Sixteen Variants of a Three-Helix Binder on a Recombinase Surface

The target is a recombinase family protein from Pseudomonas, and the sequence shown may be only one of its domains: MRTLAYVSTNSLSTEIQRCEIAQLHNVEHWFADEALSESVSVLEQPGFMDALKFARRGDTLIVHSIQSLGKCSLELFDALKALRAKGANVISVQEGFDLSSPQAKAFLKTAGGLAQLKRIISGGQNSTAKRANH

The binder is a minibinder of 84 residues, and the series starts from this sequence: MIKLIKKFFKKVIKLIEKFIDPDISIGERKKIVREVIKIYEEFEEQEKEEEDEDAKKLLRFFIFIIRVFLEEMEEILEEEEEKA

Predicted complex (target, then binder):
Amino acid sequence: MRTLAYVSTNSLSTEIQRCEIAQLHNVEHWFADEALSESVSVLEQPGFMDALKFARRGDTLIVHSIQSLGKCSLELFDALKALRAKGANVISVQEGFDLSSPQAKAFLKTAGGLAQLKRIISGGQNSTAKRANH
Amino acid sequence: MIKLIKKFFKKVIKLIEKFIDPDISIGERKKIVREVIKIYEEFEEQEKEEEDEDAKKLLRFFIFIIRVFLEEMEEILEEEEEKA
């Protein structure tokens, strides 16, 4: 349906990212952010949020690298879930990532499972410790 | 080559699925992390030598994903050790 692209400043300039994406895809709408501090999630970036709000079912978002969407599994998971909830696909140029692939499904399930285990060890043990004191 | 790379990535996913079981021991989790690290290091070495650009891209994706998972698994293991 529509091809969108998102770029943000990193070790590779956004101009190079745009050029490399445009060589492979006919992008209809471009979204961009300046790199912010490490503590800022992509879901707090105005350019990405504009892309997310603009996206609809059948759209494809092109990124240069999946690292543009997050630095840790939780950030990546949240960004990819938000795009999937819109019905959008995600493709990365560098890694050949494809959100519709079995590998992306495995990643999302695994990331969710790790997040759940972390909660059990941290939060569930608080509940268990309350019972163990009795 | 690509089929082999995907096979080893599926092995990593199965290992992490075992890691996620809340009932396994800290010792079993440590063993799983060592196995995942071994595959990660093999992918890093292979990516450096790989000439097929499609295979190289797939290795970069898997290397990134596994590194992210290892950082999370190591954090979980450290927290579990502190509470054991």

Both the structures and the binding effects described here come from computation; none has been measured.

The binding site is largely helical. One target helix runs from Gln103 through Ala106, Phe107, Thr110, Ala111, Gly113 and Leu114 to Leu117, Lys118 and Ile121, offering a mostly greasy stripe with a positive charge near its far end. Beside it lie Ile66, the stretch from Ser73 to Phe77, and a loop from Val93 to Phe97 that includes the acidic Glu95. The binder meets this surface with two of its helices. On helix 1, Phe9, Ile13, Ile16, Phe19 and Ile20 follow the target helix from Gln103 to Leu117. On helix 3, Phe61, Phe62, Phe64, Ile65, Val68 and Phe69 cover the loop and the middle of the site, while Glu72, Glu75, Glu79, Glu80 and Lys83 reach the end that holds Lys118 and Ile121. Helix 2 lies mostly away from the target. Each variant below is compared with the incumbent, the best design found up to that point, which at first is the starting design.

The first variant carries two mutations on helix 3, F64W and R67H. It yields a binder that is predicted to grip the target just as firmly as the incumbent. Phe64 lies against the target's Ile66, Gln67 and Leu76, and Trp64 rests on the same three residues. Position 67 has no lasting contact with the target as either arginine or histidine. One large aromatic side chain probably does the work of another here. The starting design remains the incumbent.

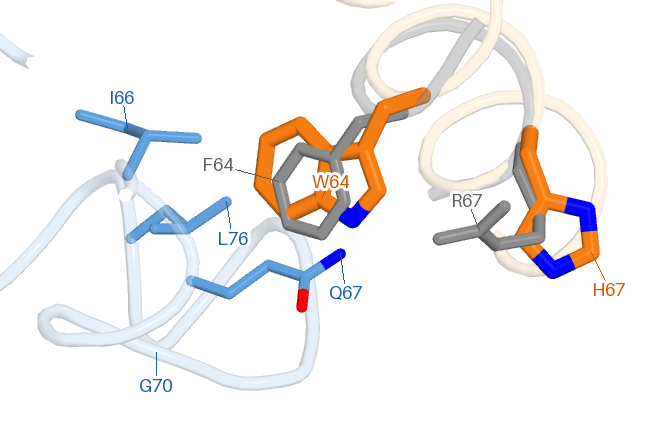
F64W and R67H, with the old side chains in gray, the new ones in orange and the target's Ile66, Gln67, Gly70 and Leu76 in blue. These views use one predicted model apiece and draw its polar contacts as dashes; the discussion ignores those that don't recur across predictions.

The next variant pairs I16V on helix 1 with I65M on helix 3. For this pair, predicted binding to the target is higher. Val16 keeps the contacts of Ile16 with the target's Thr110 and Leu114, despite being smaller. Met65 still touches Phe107, as Ile65 does, and also reaches Gln103. Nearby, Phe61 of the binder gains contact with Gln103 and Ala104 and gives up its contact with Glu95. The longer, still greasy methionine may account for some of the gain, but the two mutations are not separated. Both are carried forward in the new incumbent.

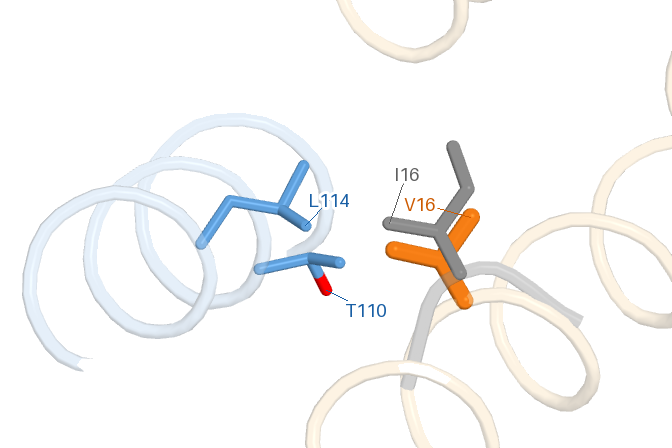
I16V beside the target's Thr110 and Leu114.

Three mutations come together in the following variant: V16R on helix 1, with F64N and K83R on helix 3. As a variant of the incumbent, it is predicted to be a far weaker binder of the target, and the model no longer places it reliably on the site. In the incumbent, Val16 sits against Thr110 and Leu114, Phe64 covers Ile66 and Leu76, and the side chain of Lys83 hydrogen-bonds to the backbone of Ile121 and Ser122. A likely cause is that V16R and F64N put a charged and a polar side chain against greasy target residues, whereas K83R at least keeps its positive charge. The trio is tested only as a whole, and it is dropped.

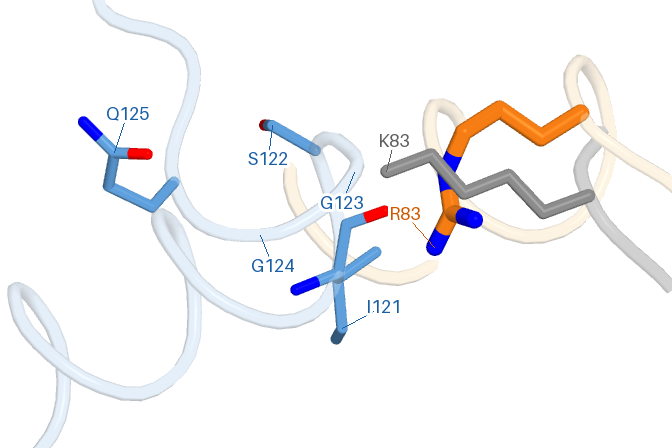
K83R near the target's Ile121, Ser122, Gly123, Gly124 and Gln125.

E44K, on helix 2, is a single mutation that reverses a charge. Following it, the target is expected to be bound as well as by the incumbent. Neither Glu44 nor Lys44 has a lasting contact with the target, so the surface has little means of sensing the change. The incumbent keeps its glutamate.

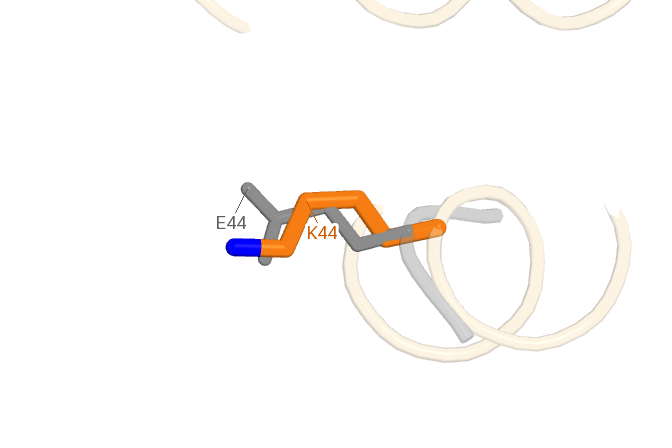
E44K on helix 2, with no target residue close enough to be drawn.

Another variant changes three neighbours on helix 3 through F61S, F64M and V68A. It yields a binder that, by prediction, grips the target more firmly than the incumbent. Phe61 rests on the target's Phe97, Gln103 and Ala104, and its backbone bonds to that of Glu95. Ser61 keeps this backbone bond, and its small side chain now lies against Glu95 instead. Met64 holds on to Ile66 but lets go of Leu76, while Ala68 still touches Ser73 and Phe107 as Val68 does. Met65, itself unchanged, gains contact with Phe97. Smaller or more flexible side chains may let helix 3 settle better on this part of the site, though the contacts do not show which mutation matters most. All three are carried forward.

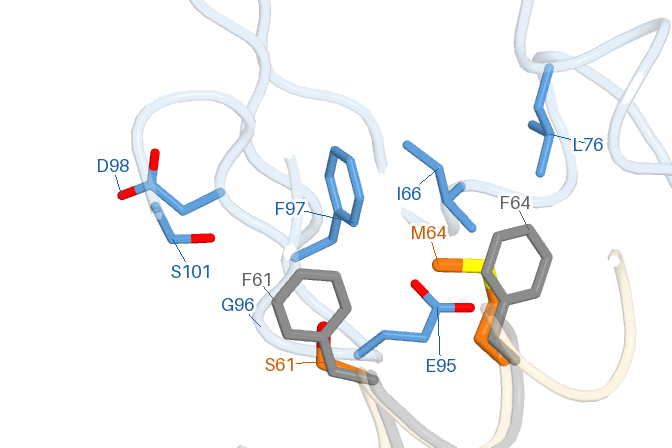
F61S and F64M among the target's Ile66, Leu76, Glu95, Gly96, Phe97, Asp98 and Ser101.

K11R swaps one positive side chain for another on helix 1. For this mutation, binding to the target is predicted to hold steady. Residue 11 has no lasting contact with the target before or after, and its charge is unchanged, so a neutral result is unsurprising. Lys11 stays in the incumbent.

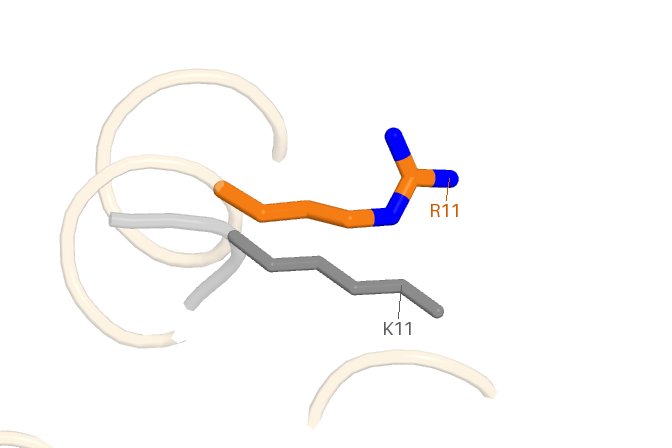
K11R on helix 1, with no target residue close enough to be drawn.

The next pair joins F19W on helix 1 to S25I in the loop that follows it. As a variant of the incumbent, it is computed to be a much weaker binder of the target, again without a dependable placement on the site. Phe19 normally lies against the target's Leu114 and Leu117, while Ser25 has no lasting contact. The larger tryptophan may not fit where phenylalanine does, but S25I is present too and its share is unknown. Neither mutation is kept.

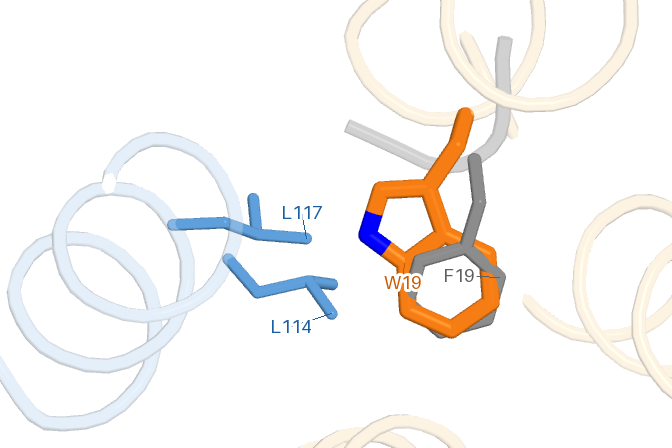
F19W near the target's Leu114 and Leu117, with the variant laid onto the earlier design's pose.

A more scattered variant combines F9H on helix 1, D23Y in the loop and R60K on helix 3. Following these mutations, the target is predicted to be bound worse than by the incumbent. His9 still touches Gln103, as Phe9 does, and Lys60 still lies against Glu95, as Arg60 does. Position 23 has no lasting contact in either form. Elsewhere, Met65 gains Gln103 while Ala68 loses its contact with Ser73. These small shifts do not clearly explain the loss, and no one mutation can be blamed. The incumbent is unchanged.

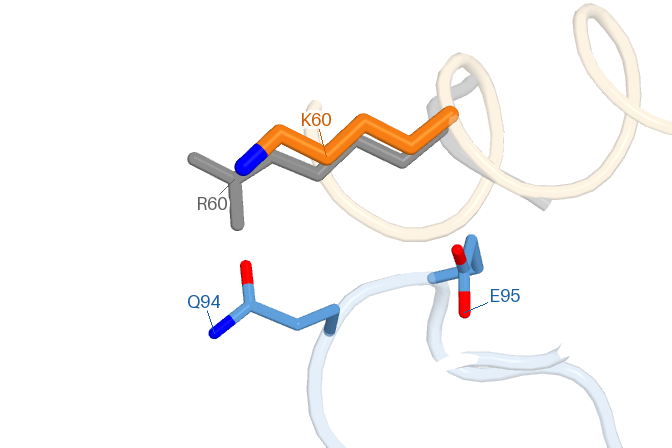
R60K beside the target's Gln94 and Glu95.

E72V, alone on helix 3, replaces a charged side chain with a greasy one. It yields a binder that is predicted to grip the target more firmly than the incumbent. Glu72 rests on Ser73 and forms a salt bridge with Lys118; Val72 gives up both and instead lies against Leu74, Phe77 and Leu114. Around it, the backbone of Ala68 now hydrogen-bonds to Ser73, and the side chain of Glu71 bonds to the backbone of that same serine. Some contacts are lost as well, including a salt bridge from Glu75 to Lys118. The likeliest reason for the gain is that valine suits these greasy neighbours better than glutamate does. Since E72V is the only change, the improvement belongs to it, and it joins the incumbent.

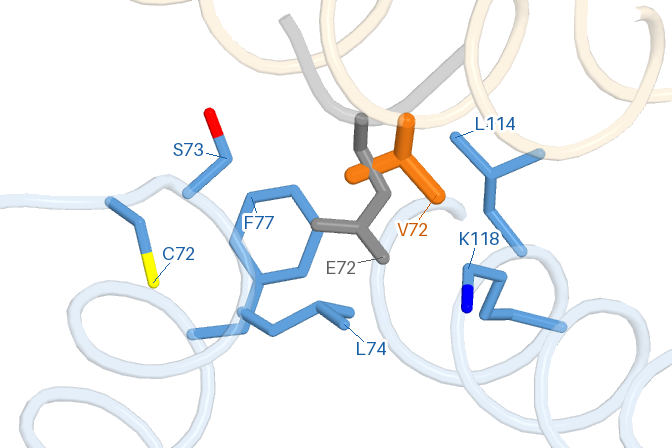
E72V among the target's Cys72, Ser73, Leu74, Phe77, Leu114 and Lys118.

K57R also stands alone, at the end of helix 3 nearest the Val93 to Phe97 loop. For this mutation, predicted binding is steady. The side chain of Lys57 hydrogen-bonds to the backbone of Val93 and rests on Gly96. Arg57 keeps its place on Gly96 but loses the bond. With the charge retained and the outcome unmoved, that single hydrogen bond appears to contribute little. Lys57 remains.

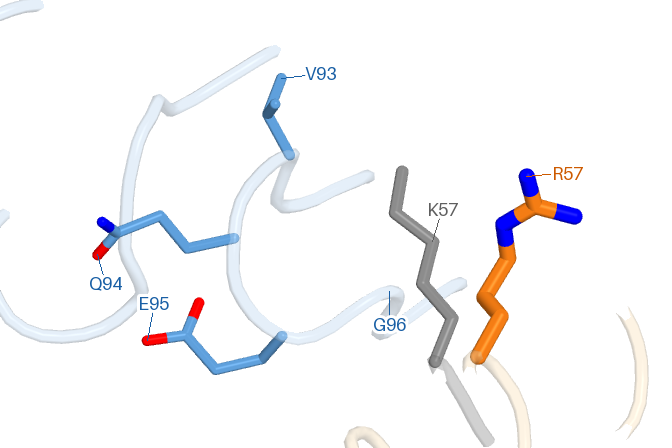
K57R near the target's Val93, Gln94, Glu95 and Gly96.

In the next variant, R29Y on helix 2 accompanies F69M on helix 3. As a variant of the incumbent, this pair is expected to be an equally effective binder of the target. Residue 29 only grazes Leu117, whether arginine or tyrosine. Phe69 lies against Phe107, Thr110, Ala111 and Leu114, and Met69 keeps all of these but Ala111. Methionine is greasy and fairly large, which probably lets it stand in for phenylalanine. The incumbent is retained.

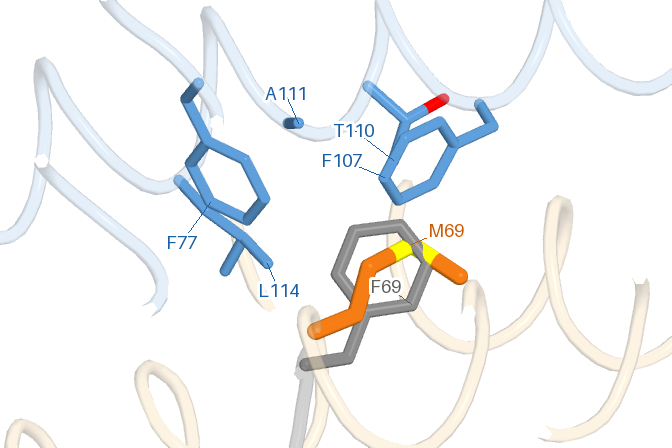
F69M among the target's Phe77, Phe107, Thr110, Ala111 and Leu114.

I20V on helix 1 is then tried with R67G on helix 3. Following these mutations, the target is predicted to be bound as well as by the incumbent. Val20 rests on Gly113 and Leu114 just as Ile20 does, and position 67 again has no lasting contact in either form. Arg60 regains a contact with Glu95. Valine is a slightly smaller greasy side chain, and the trim seems to cost nothing. Ile20 and Arg67 stay in place.

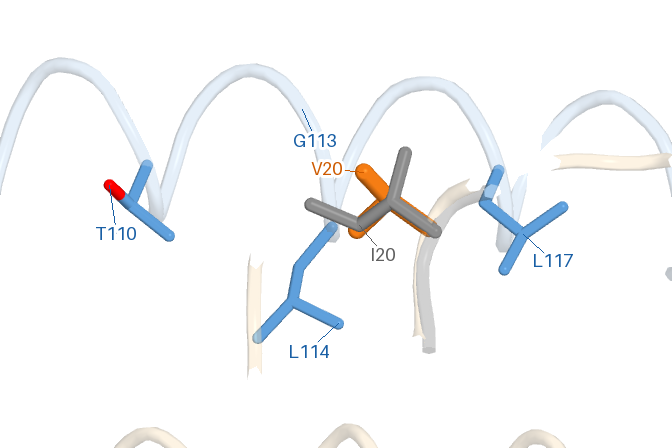
I20V beside the target's Thr110, Gly113, Leu114 and Leu117.

Two positions on helix 3 change in the variant that joins S61R to E71S. It yields a binder that, by prediction, grips the target less firmly than the incumbent. Ser61 touches only Glu95, whereas Arg61 also reaches Gly96 and Phe97, and its side chain hydrogen-bonds to the backbone of Gly96. Glu71, which hydrogen-bonds to Ser73, gives way to a shorter serine that scarcely meets it. Lys6 on helix 1 also loses its contact with Gln103. The lost bonding at Ser73 may outweigh what Arg61 gains, but the pair is not separated. Both mutations are set aside.

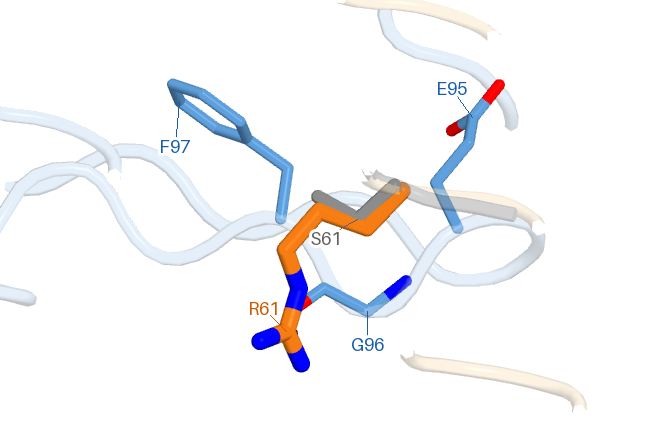
S61R beside the target's Glu95, Gly96 and Phe97.

F62T and E79D, both on helix 3, form the next pair. For them, predicted binding to the target is steady. Phe62 touches Gln103, and Thr62 has no lasting contact at all, although Met65 picks up Gln103 in its place. Asp79 keeps both the salt bridge of Glu79 with Lys118 and its hydrogen bond to Ser122. The preserved negative charge probably matters more here than the shorter side chain. The incumbent does not change.

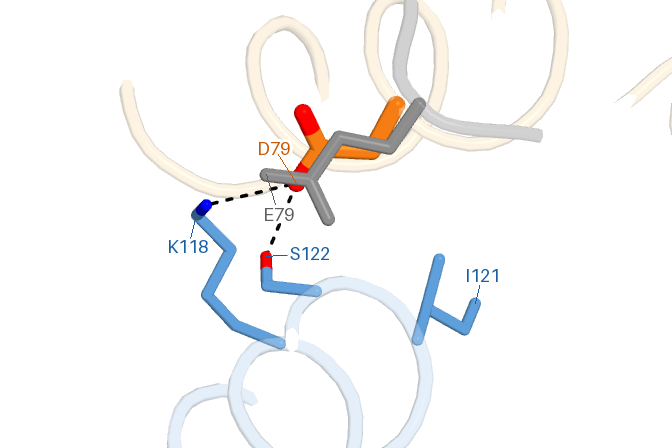
E79D near the target's Lys118, Ile121 and Ser122.

A further trio consists of I20K on helix 1 with K57S and F69M on helix 3. As a variant of the incumbent, it is computed to be an equally effective binder of the target. Lys20 still lies against Gly113 and Leu114, Ser57 has only a faint touch on Glu95 and Gly96, and Met69 keeps Phe107 and Leu114 while losing Thr110 and Ala111. Glu17 gains a hydrogen bond to Thr110, which may offset some of what is lost. The trio is not adopted.

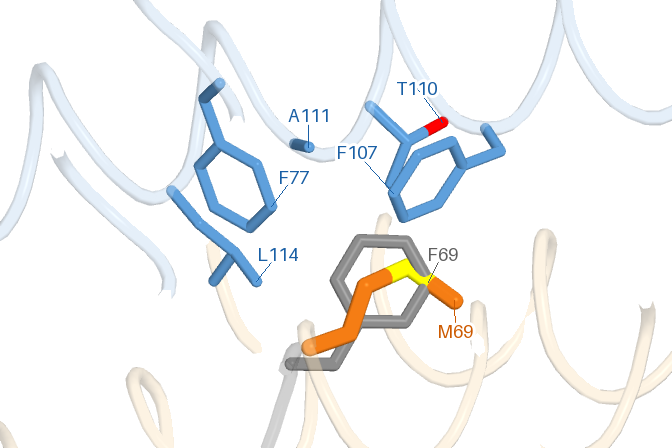
F69M, from the variant that also carries I20K and K57S, among the target's Phe77, Phe107, Thr110, Ala111 and Leu114.

A68F, E79I and E80L together make helix 3 greasier. Following these mutations, the target is predicted to be bound worse than by the incumbent. Phe68 touches more of the target than Ala68, adding Ser73 and Ala111 to Phe77 and Phe107, but the backbone bond from position 68 to Ser73 is gone, as is the bond from Glu71 to the backbone of that serine. Ile79 rests on Lys118 and Ile121 without the salt bridge or the bond to Ser122, while Leu80 stays against Ile121 as Glu80 does. Glu75 recovers a salt bridge with Lys118. The loss of polar bonds is a plausible cause, though the three mutations cannot be told apart. The incumbent stands.

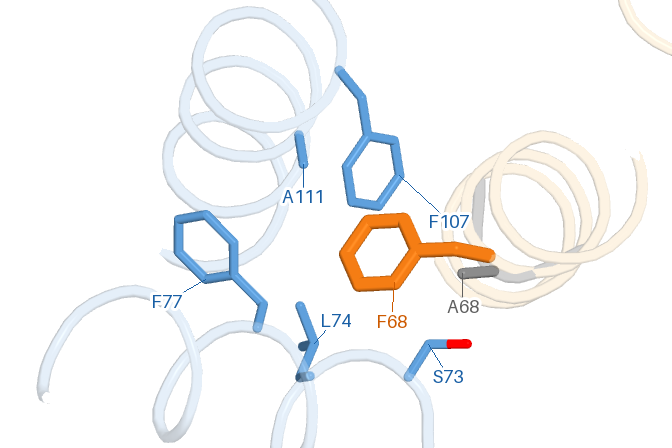
A68F among the target's Ser73, Leu74, Phe77, Phe107 and Ala111.

The best design of the series is therefore the incumbent that E72V completes. It carries I16V, F61S, F64M, I65M, V68A and E72V, and it is predicted to bind far better than the starting design: MIKLIKKFFKKVIKLVEKFIDPDISIGERKKIVREVIKIYEEFEEQEKEEEDEDAKKLLRSFIMMIRAFLEVMEEILEEEEEKA

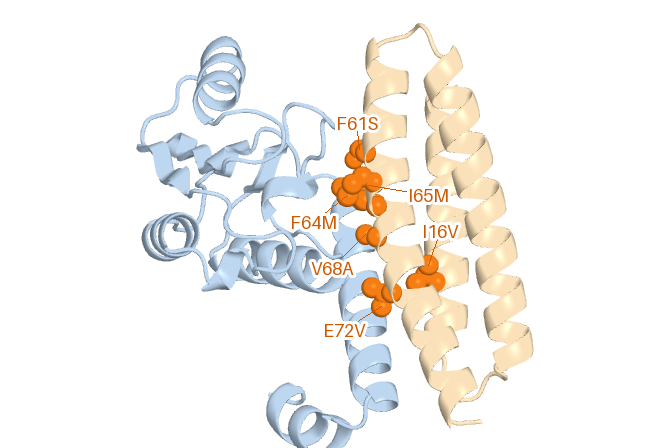
The whole final complex, with the target in pale blue, the binder in pale orange and the side chains that differ from the start as orange spheres.

Taken together, the predictions favor a binder that lays two greasy helix faces along the target helix from Gln103 to Ile121 and keeps its polar bonds for the edges. On helix 1, position 16 needs a modest greasy side chain against Thr110 and Leu114; valine belongs to an improved pair, arginine to a failed trio. Phenylalanine at 19 is the safer choice against Leu114 and Leu117, since the one variant with tryptophan there fails, though not with that change alone. Position 20 is forgiving, with isoleucine, valine and lysine all serving in the combinations tried.

On helix 3, the clearest lesson is at position 72, where valine among Leu74, Phe77 and Leu114 is favored over a glutamate bound to Lys118. Methionine at 64 and 65 and small side chains at 61 and 68 come with improved combinations, while asparagine at 64, arginine at 61 and phenylalanine at 68 appear only in weaker ones. Position 69 accepts phenylalanine or methionine. Glutamate at 71 is worth keeping for Ser73, and an acidic side chain at 79 for Lys118 and Ser122, because the variants that lose them are predicted to be weaker, if never through that change alone.

What to avoid, on this evidence, is polar or charged side chains facing the greasy center, extra bulk where the fit is already close, and the trading of bonds at Ser73 and Lys118 for more greasy surface. Positions 11 and 44, away from the target, offer little to gain. More contact is not always better: Arg61 and Phe68 both touch more of the target, yet each belongs to a variant predicted to bind it less well.